Nanobody mutants against a Streptomyces 4'-phosphopantetheinyl transferase

The target was a Streptomyces 4'-phosphopantetheinyl transferase, from the enzyme family that transfers phosphopantetheine from coenzyme A to carrier proteins. The site was largely helical, with hydrophobic side chains bordered by acidic and basic ones. All structures and binding outcomes described here were computed, and none was measured.

Target sequence: MFAPGRAASISHSAGIAVAVARGADGELPLGCDLELRPLPRAAALLVLRADEEPLLAVWSVTALFSAKESAWKALAVTDGGLRDLRASSCGDELRVGLRVDPARAVGVRVVHVGAAGVFSYVTGRDTVPG

Starting nanobody (VHH, 120 residues): QVQLQESGGGLVQAGGSLRLSCAASGRTFSIDMMAWFRQTPGKEREFVAAIEWSDGDPLYADSVKGRLTISRGNAKNTVSLQMNVLKPDDTAVYYCAANLRRSYRRTFYWGQGTQVTVSS

Predicted starting complex, target first:
């Protein structure tokens, strides 16, 4: 439940909830995701397509799942699944966009939480070069 | 609460066939993907096959291509794994897995598993 007059994105995992918020009149897309229970590497095919496999050299399956969940929320996607998003490395962040409309993309920062968890959030930057 | 329930496991002779099913039930959700994994004692779970729910596009591990077929089942929220030309090496506990969307997030779920035993 959000406070009145704010735009917010919520996530919860293992009984813990987090949110990011901005003033209701802001234009920056919001998205966040908390994953305290890591995904096994074998689940990578449920999150990624073949063109994203090189990301696993740098990013865990859990980080990529979380980044795609954050982007899903910020891009306000209503159909399809996480494999319909494409992630790529952009410095120390991920760029995540729609495969059907690659100009619709956001930057996502992933931070480690505890021993094996992650928290991700949309940075609000347009990571698509003009 | 969401549950995944596997069925269809059992004992079969080499060269035979089995059809596994998995049903997702519980509170309101939509399916992103459903998948099958398998596990033998002392090893980690191994990916077998998955299906994207939006278009029915299947994914297979190289070790099972041509022998196993994943499809959406006839019943609501079900996935099937048709297993043909079974080999003793296919003996394992087969687990259903799903990436299910509830409210504003996805959660990865596992079933309890069903034993498949292929005798020579």
């Amino acid at each position: 439940m959000f406070a009145p007059g704010r735009a917010a994105s919520i996530s919860h995992s293992a009984g813990i909830a987090v949110a990011v918020a901005r003033g209701a009149d802001g234009e920056l897309p919001l998205g966040c995701d908390l994953e305290l229970r890591p995904l096994p590497r074998a689940a990578a095919l449920l999150v990624l397509r073949a063109d994203e496999e090189p990301l696993l050299a740098v990013w865990s399956v859990t980080a990529l799942f979380s980044a795609k969940e954050s982007a899903w929320k910020a891009l306000a996607v209503t159909d399809g699944g996480l494999r319909d998003l494409r992630a790529s490395s952009c410095g120390d962040e991920l760029r995540v966009g729609l495969r059907v409309d690659p100009a619709r993309a956001v930057g996502v920062r992933v931070v480690h939480v505890g021993a094996a968890g992650v928290f991700s959030y949309v940075t609000g930057r347009d990571t698509v070069p003009g | 609460q969401v549950q995944l329930q596997e069925s269809g496991g059992g004992l079969v002779q080499a060269g035979g066939s089995l059809r596994l099913s998995c049903a997702a039930s519980g509170r309101t959700f939509s399916i992103d993907m459903m998948a099958w994994f398998r596990q033998t004692p002392g090893k980690e779970r191994e990916f077998v096959a998955a299906i994207e729910w939006s278009d029915g596009d299947p994914l297979y591990a190289d070790s099972v291509k041509g022998r196993l077929t994943i499809s959406r089942g006839n019943a609501k929220n079900t996935v099937s794994l048709q297993m043909n030309v079974l080999k003793p090496d296919d003996t394992a506990v087969y687990y259903c897995a799903a990436n299910l969307r509830r409210s504003y997030r996805r959660t990865f779920y596992w079933g309890q598993g069903t034993q498949v035993t292929v005798s020579s």

Numbering ran sequentially along each chain, without an antibody scheme. In the starting model, binder Met33, Ala35, Phe37, Phe47 and Phe108 covered a hydrophobic patch around target Leu45 and Leu46. Binder Glu52 formed salt bridges with target Arg49 and Arg83, while binder Arg105 and Arg106 paired with target Glu35 and Glu69, respectively. Each mutant of the binder was made from, and compared with, the parent sequence, meaning the best design up to that point.

1. For binding to the target, Asp32→Tyr + Arg105→Val was predicted to be neutral, and the parent sequence stayed. In CDR3, arginine's salt bridge to target Glu35 and hydrogen bond to the His12 backbone gave way to a simple valine contact with His12. Position 32 in CDR1 only grazed the target with either side chain. Arginine's polar contacts seemed dispensable here, unless the tyrosine compensated.

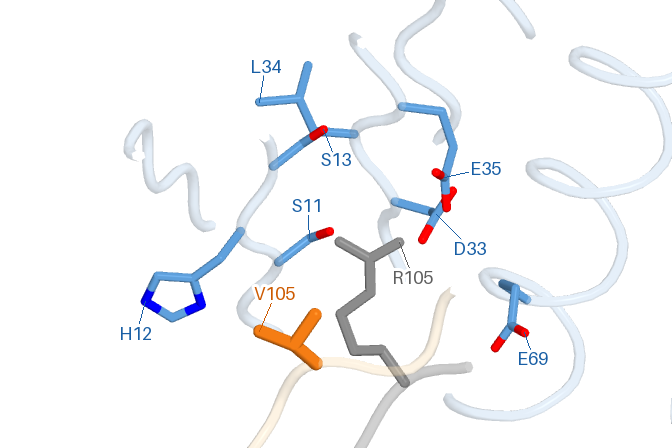
Arg105→Val near target His12, Asp33 and Glu35, with the old side chain in gray, the new one in orange and target residues in blue. Here and below, any dashes link polar atoms that lie close in one sampled model; the text goes by what most predictions agree on, which may be fewer bonds.

2. Asn99→Asp + Arg106→Leu was expected to weaken binding greatly and was dropped. In the parent's CDR3, Asn99 was peripheral, but Arg106 lay against target Phe65, Trp72 and Leu82 and held Glu69 by a salt bridge and a backbone hydrogen bond. The mutant could not be placed reliably. Removing a positive charge and adding a negative one near target Glu69 was a plausible cause.

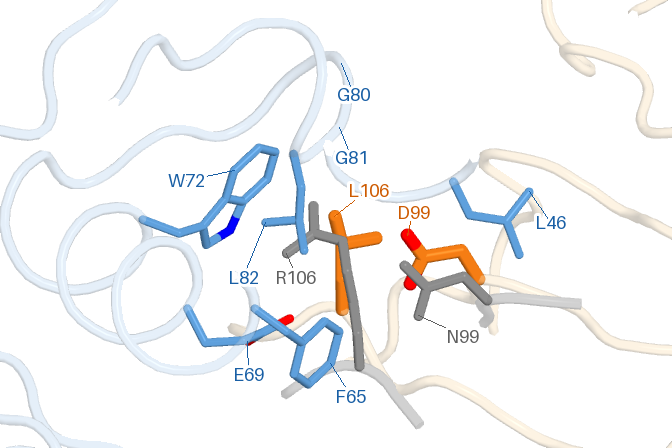
Asn99→Asp + Arg106→Leu with target Phe65, Glu69, Trp72 and Leu82.

3. Versus the parent sequence, Asp32→Glu + Arg101→Lys was predicted to bind better, and both mutations were carried forward. Where aspartate had hardly reached the target, the longer glutamate met Gly81 and Arg83 and hydrogen-bonded to the Leu82 backbone, despite the like charge of nearby target Asp84. In CDR3, Lys101 rested on target Gly80, which arginine had only skimmed. The binder shifted, and its Arg106 replaced Arg105 as the partner of target Glu35. Glutamate's reach may have helped, although the mutations were not separated.

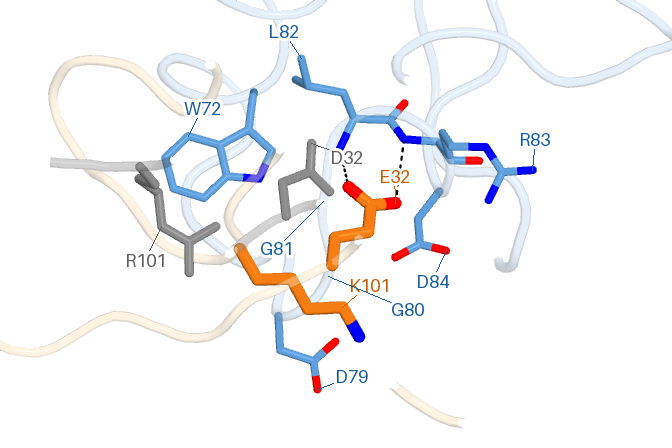
Asp32→Glu + Arg101→Lys with target Gly80, Gly81, Leu82 and Arg83.

4. For Asn99→Tyr + Phe108→Tyr, the predicted outcome was a large loss of affinity, so the parent was kept. Binder Asn99 had hydrogen-bonded to the target Leu46 backbone, and Phe108, also in CDR3, had nestled among target Leu39, Leu46 and Phe65. No dependable complex emerged. Crowding at 99 or a hydroxyl in hydrophobic surroundings at 108 could have been responsible.

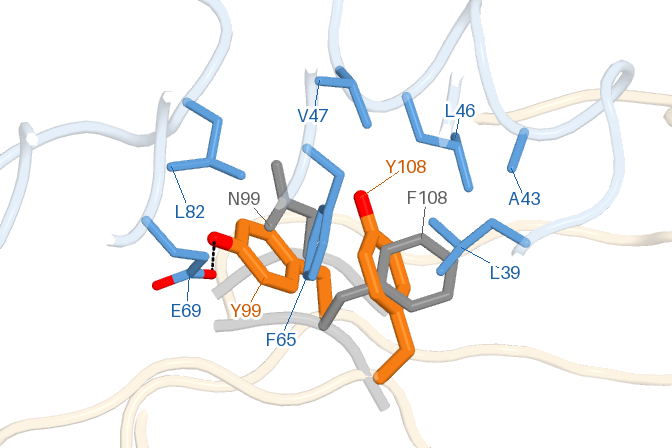
Asn99→Tyr + Phe108→Tyr with target Leu39, Leu46 and Phe65.

5. With Met33→Ala + Ser103→Gly, modelled affinity was sharply diminished, and the mutant was discarded. Met33 in CDR1 had leaned on target Leu46 and Arg83, while Ser103 in CDR3 had just brushed target Trp72. The mutant's placement was uncertain. Alanine may have left a gap, or glycine may have loosened the loop.

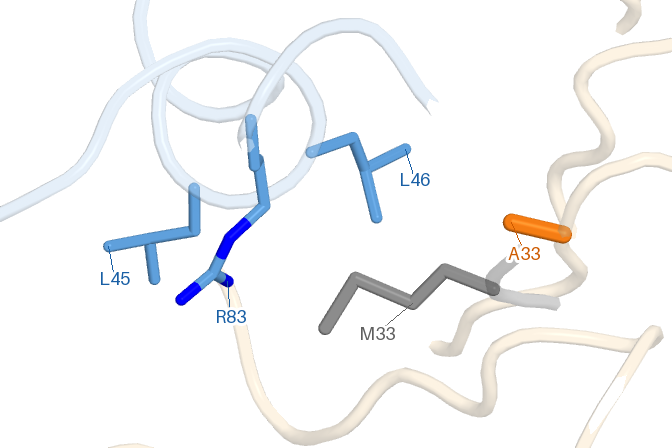
Met33→Ala with target Leu45, Leu46 and Arg83.

6. Swapped into the parent sequence, Glu52→Arg + Leu59→Val impaired predicted binding and was not kept. In CDR2, Glu52 had made slight contact with target Arg83, whereas arginine found no stable partner. Position 59 stayed at the fringe of target Leu45. These faint contacts explained little, though a positive charge near the target's arginines may have been unfavorable.

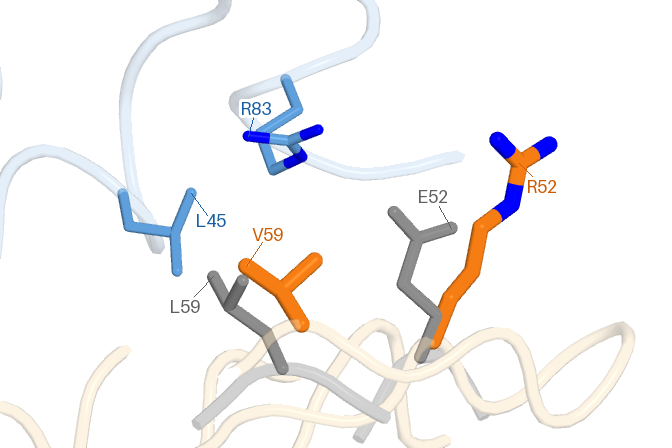
Glu52→Arg + Leu59→Val with target Leu45 and Arg83.

7. Ala50→Pro + Thr107→Ile was computed to be highly detrimental to binding and was rejected. Thr107 in CDR3 had hydrogen-bonded to target Glu69 through both backbone and side chain, while Ala50 in CDR2 had scarcely met target Leu45. The mutant had no trustworthy binding geometry. Isoleucine lacked the hydroxyl and proline could have distorted the backbone, so either might have done the damage.

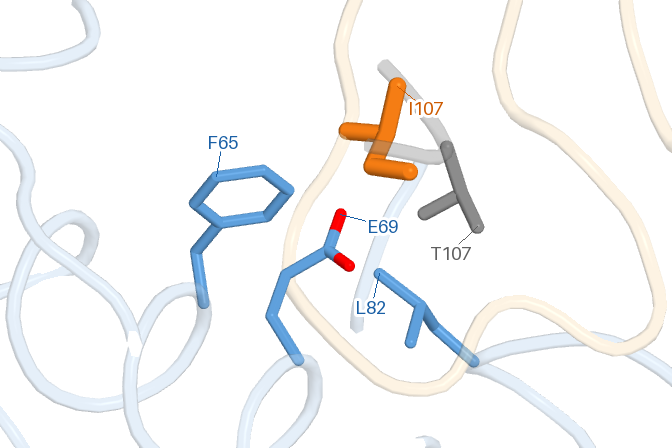
Thr107→Ile laid onto the parent's pose, with target Phe65, Glu69 and Leu82.

8. Ala35→Val + Phe108→Leu was expected to leave binding about unchanged, and the parent stayed. Valine in CDR1 kept alanine's contact with target Leu46, and leucine met target Leu39, Leu46 and Phe65 as phenylalanine had. Binder Glu32 also gained a salt bridge to target Arg49. An aromatic ring therefore appeared optional at 108, at least alongside Val35.

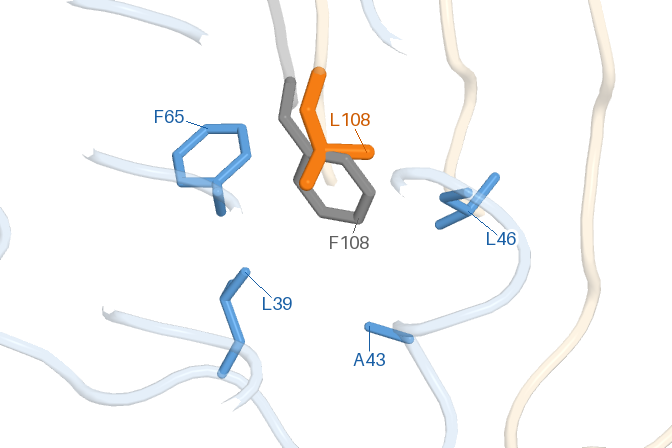
Phe108→Leu with target Leu39, Ala43, Leu46 and Phe65.

9. Versus the parent sequence, Phe108→Asn was predicted to bind far worse and was dropped. A small polar amide replaced the ring that had sat among target Leu39, Leu46 and Phe65, and the model no longer settled on a reliable complex. Together with the tolerated leucine, this single mutation suggested that the position needed hydrophobic bulk.

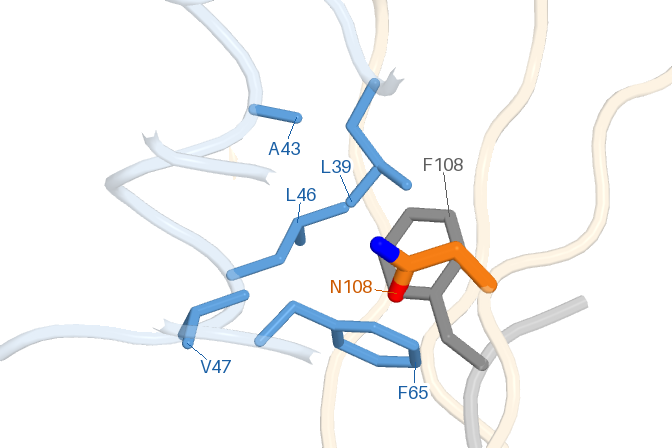
Phe108→Asn with target Leu39, Leu46, Val47 and Phe65.

10. For Met33→Thr + Asn99→Leu, the predicted outcome was a large gain of affinity, and the mutant became the parent sequence. Position 99 traded its hydrogen bond to the target Leu46 backbone for nonpolar contact with Phe65. Threonine kept methionine's contact with target Leu46 but lost Arg83. The binder shifted, and its Arg106 left target Glu35 while regaining Phe65 and the backbone hydrogen bond to Glu69. A better hydrophobic fit was plausible, but neither mutation could be credited alone.

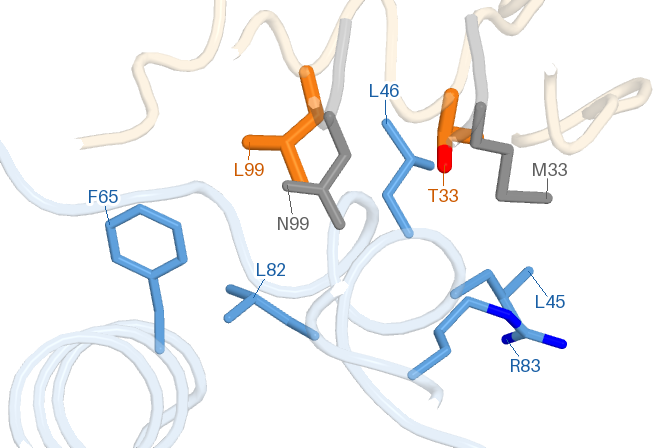
Met33→Thr + Asn99→Leu with target Leu46, Phe65 and Arg83.

11. With Glu32→Leu, computed affinity fell far below that of the parent, which was retained. Glutamate had lain against target Gly81 and hydrogen-bonded to the Leu82 backbone. Leucine's side chain could form no such bond, and the mutant's position on the target was unresolved. The carboxylate probably anchored this edge of the interface.

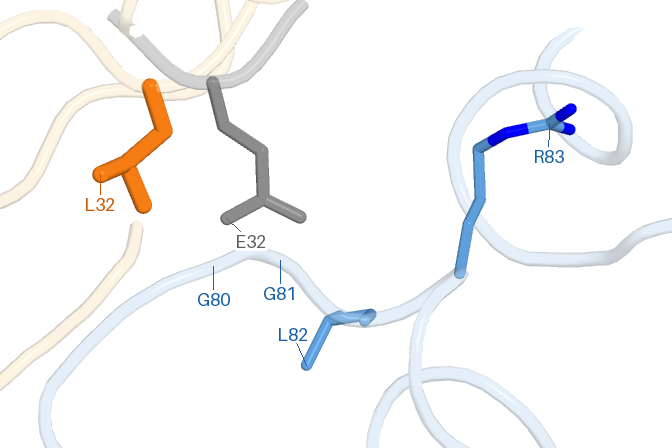
Glu32→Leu with target Gly80, Gly81, Leu82 and Arg83.

12. Swapped into the parent sequence, Leu59→Tyr boosted predicted binding and was carried forward. Leucine had simply rested on target Leu45, whereas tyrosine hydrogen-bonded to that residue's backbone and lay against target Arg83. A ring tipped with a hydroxyl apparently suited the span between them. Elsewhere, binder Arg105 gained a salt bridge to target Asp33 and lost contact with His12.

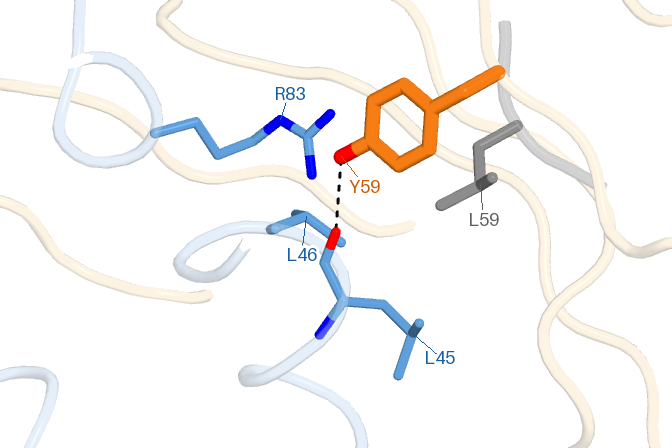
Leu59→Tyr with target Leu45, Leu46 and Arg83.

13. For binding to the target, Glu32→Val + Arg105→Tyr was predicted to be strongly detrimental, and the parent stayed. Valine lost the hydrogen bond to the target Leu82 backbone, tyrosine lost the salt bridges to target Asp33 and Glu35, and the binder moved. Since replacing Arg105 had been tolerated in mutant 1 and replacing Glu32 alone had been costly, position 32 might have accounted for much of the loss.

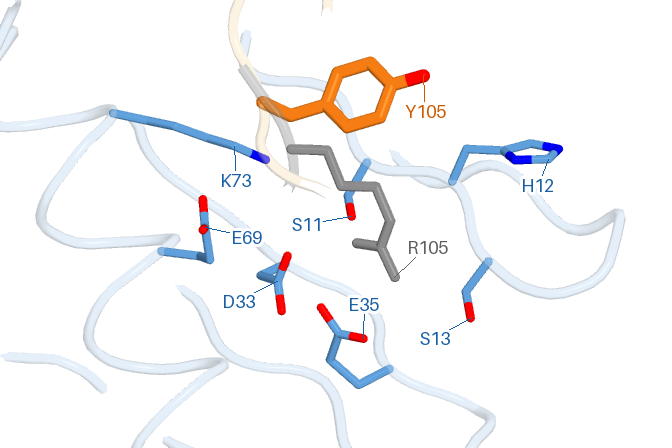
Arg105→Tyr with target Asp33, Glu35 and Glu69.

14. Tyr104→Val + Arg106→Gly was expected to weaken binding severely and was discarded. Position 104 in CDR3 was marginal to the interface before and after. Glycine gave up arginine's bonds to target Glu69 and its contacts with Phe65, Trp72 and Leu82, and the binder repositioned. As in mutant 2, losing Arg106 was the likely cause, though it was not isolated.

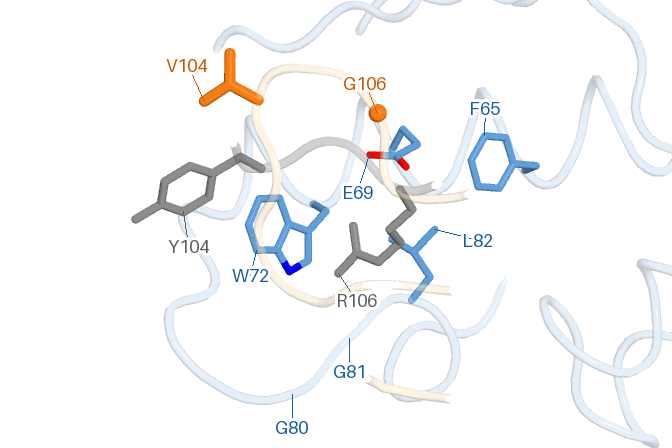
Tyr104→Val + Arg106→Gly with target Phe65, Glu69, Trp72 and Leu82.

15. Versus the parent sequence, Thr33→Phe was modelled as binding far worse and was rejected. Both side chains contacted target Leu46, but binder Tyr59 lost its hydrogen bond to target Leu45, and binder Phe108 and Trp110 parted from target Pro40 and Ala42. Despite new contacts elsewhere, the bulky ring probably disturbed the fit of its neighbors.

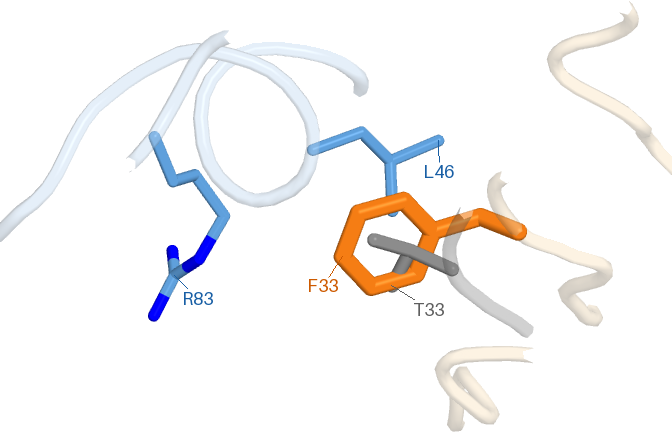
Thr33→Phe with target Leu46 and Arg83.

The best design was mutant 12, carrying Asp32→Glu + Met33→Thr + Leu59→Tyr + Asn99→Leu + Arg101→Lys. It was predicted to bind far better than the start, with a confidently modelled interface.

Final sequence: QVQLQESGGGLVQAGGSLRLSCAASGRTFSIETMAWFRQTPGKEREFVAAIEWSDGDPYYADSVKGRLTISRGNAKNTVSLQMNVLKPDDTAVYYCAALLKRSYRRTFYWGQGTQVTVSS

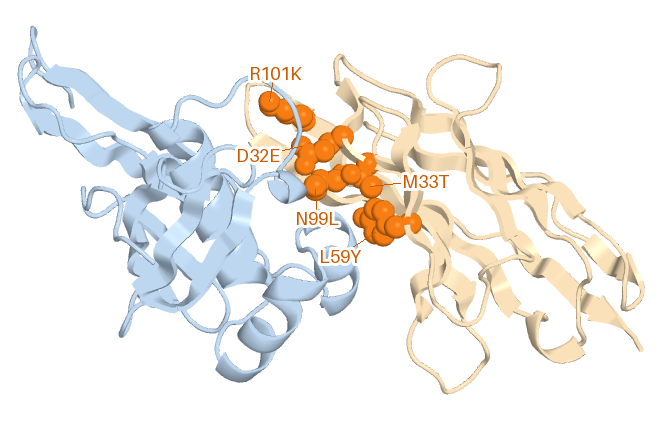
The final complex, with the target in pale blue, the binder in pale orange and side chains that differed from the start as orange spheres.

The predictions favored a mostly hydrophobic cover for the target surface from Pro40 to Leu46, supplied by binder Thr33, Ala35, Phe37, Phe47, Phe108 and Trp110. Position 108 needed a sizeable nonpolar side chain. Threonine at 33 did well together with leucine at 99, although that leucine was not among the final contacts.

Around this patch, the predictions favored polar side chains with enough reach: binder Glu32 to the target Leu82 backbone, binder Tyr59 to the target Leu45 backbone, and binder Arg106 to target Glu69 beside Phe65 and Trp72. Binder Glu52 and Arg105 added complementary charges, with weaker evidence that they were required.

The clearest changes to avoid in the binder were leucine in place of Glu32, a bulky ring at 33 and a small polar residue at 108. Removing Arg106, reversing the charge at 52 and combining Pro50 with Ile107 were also disfavored, though only double mutants showed this.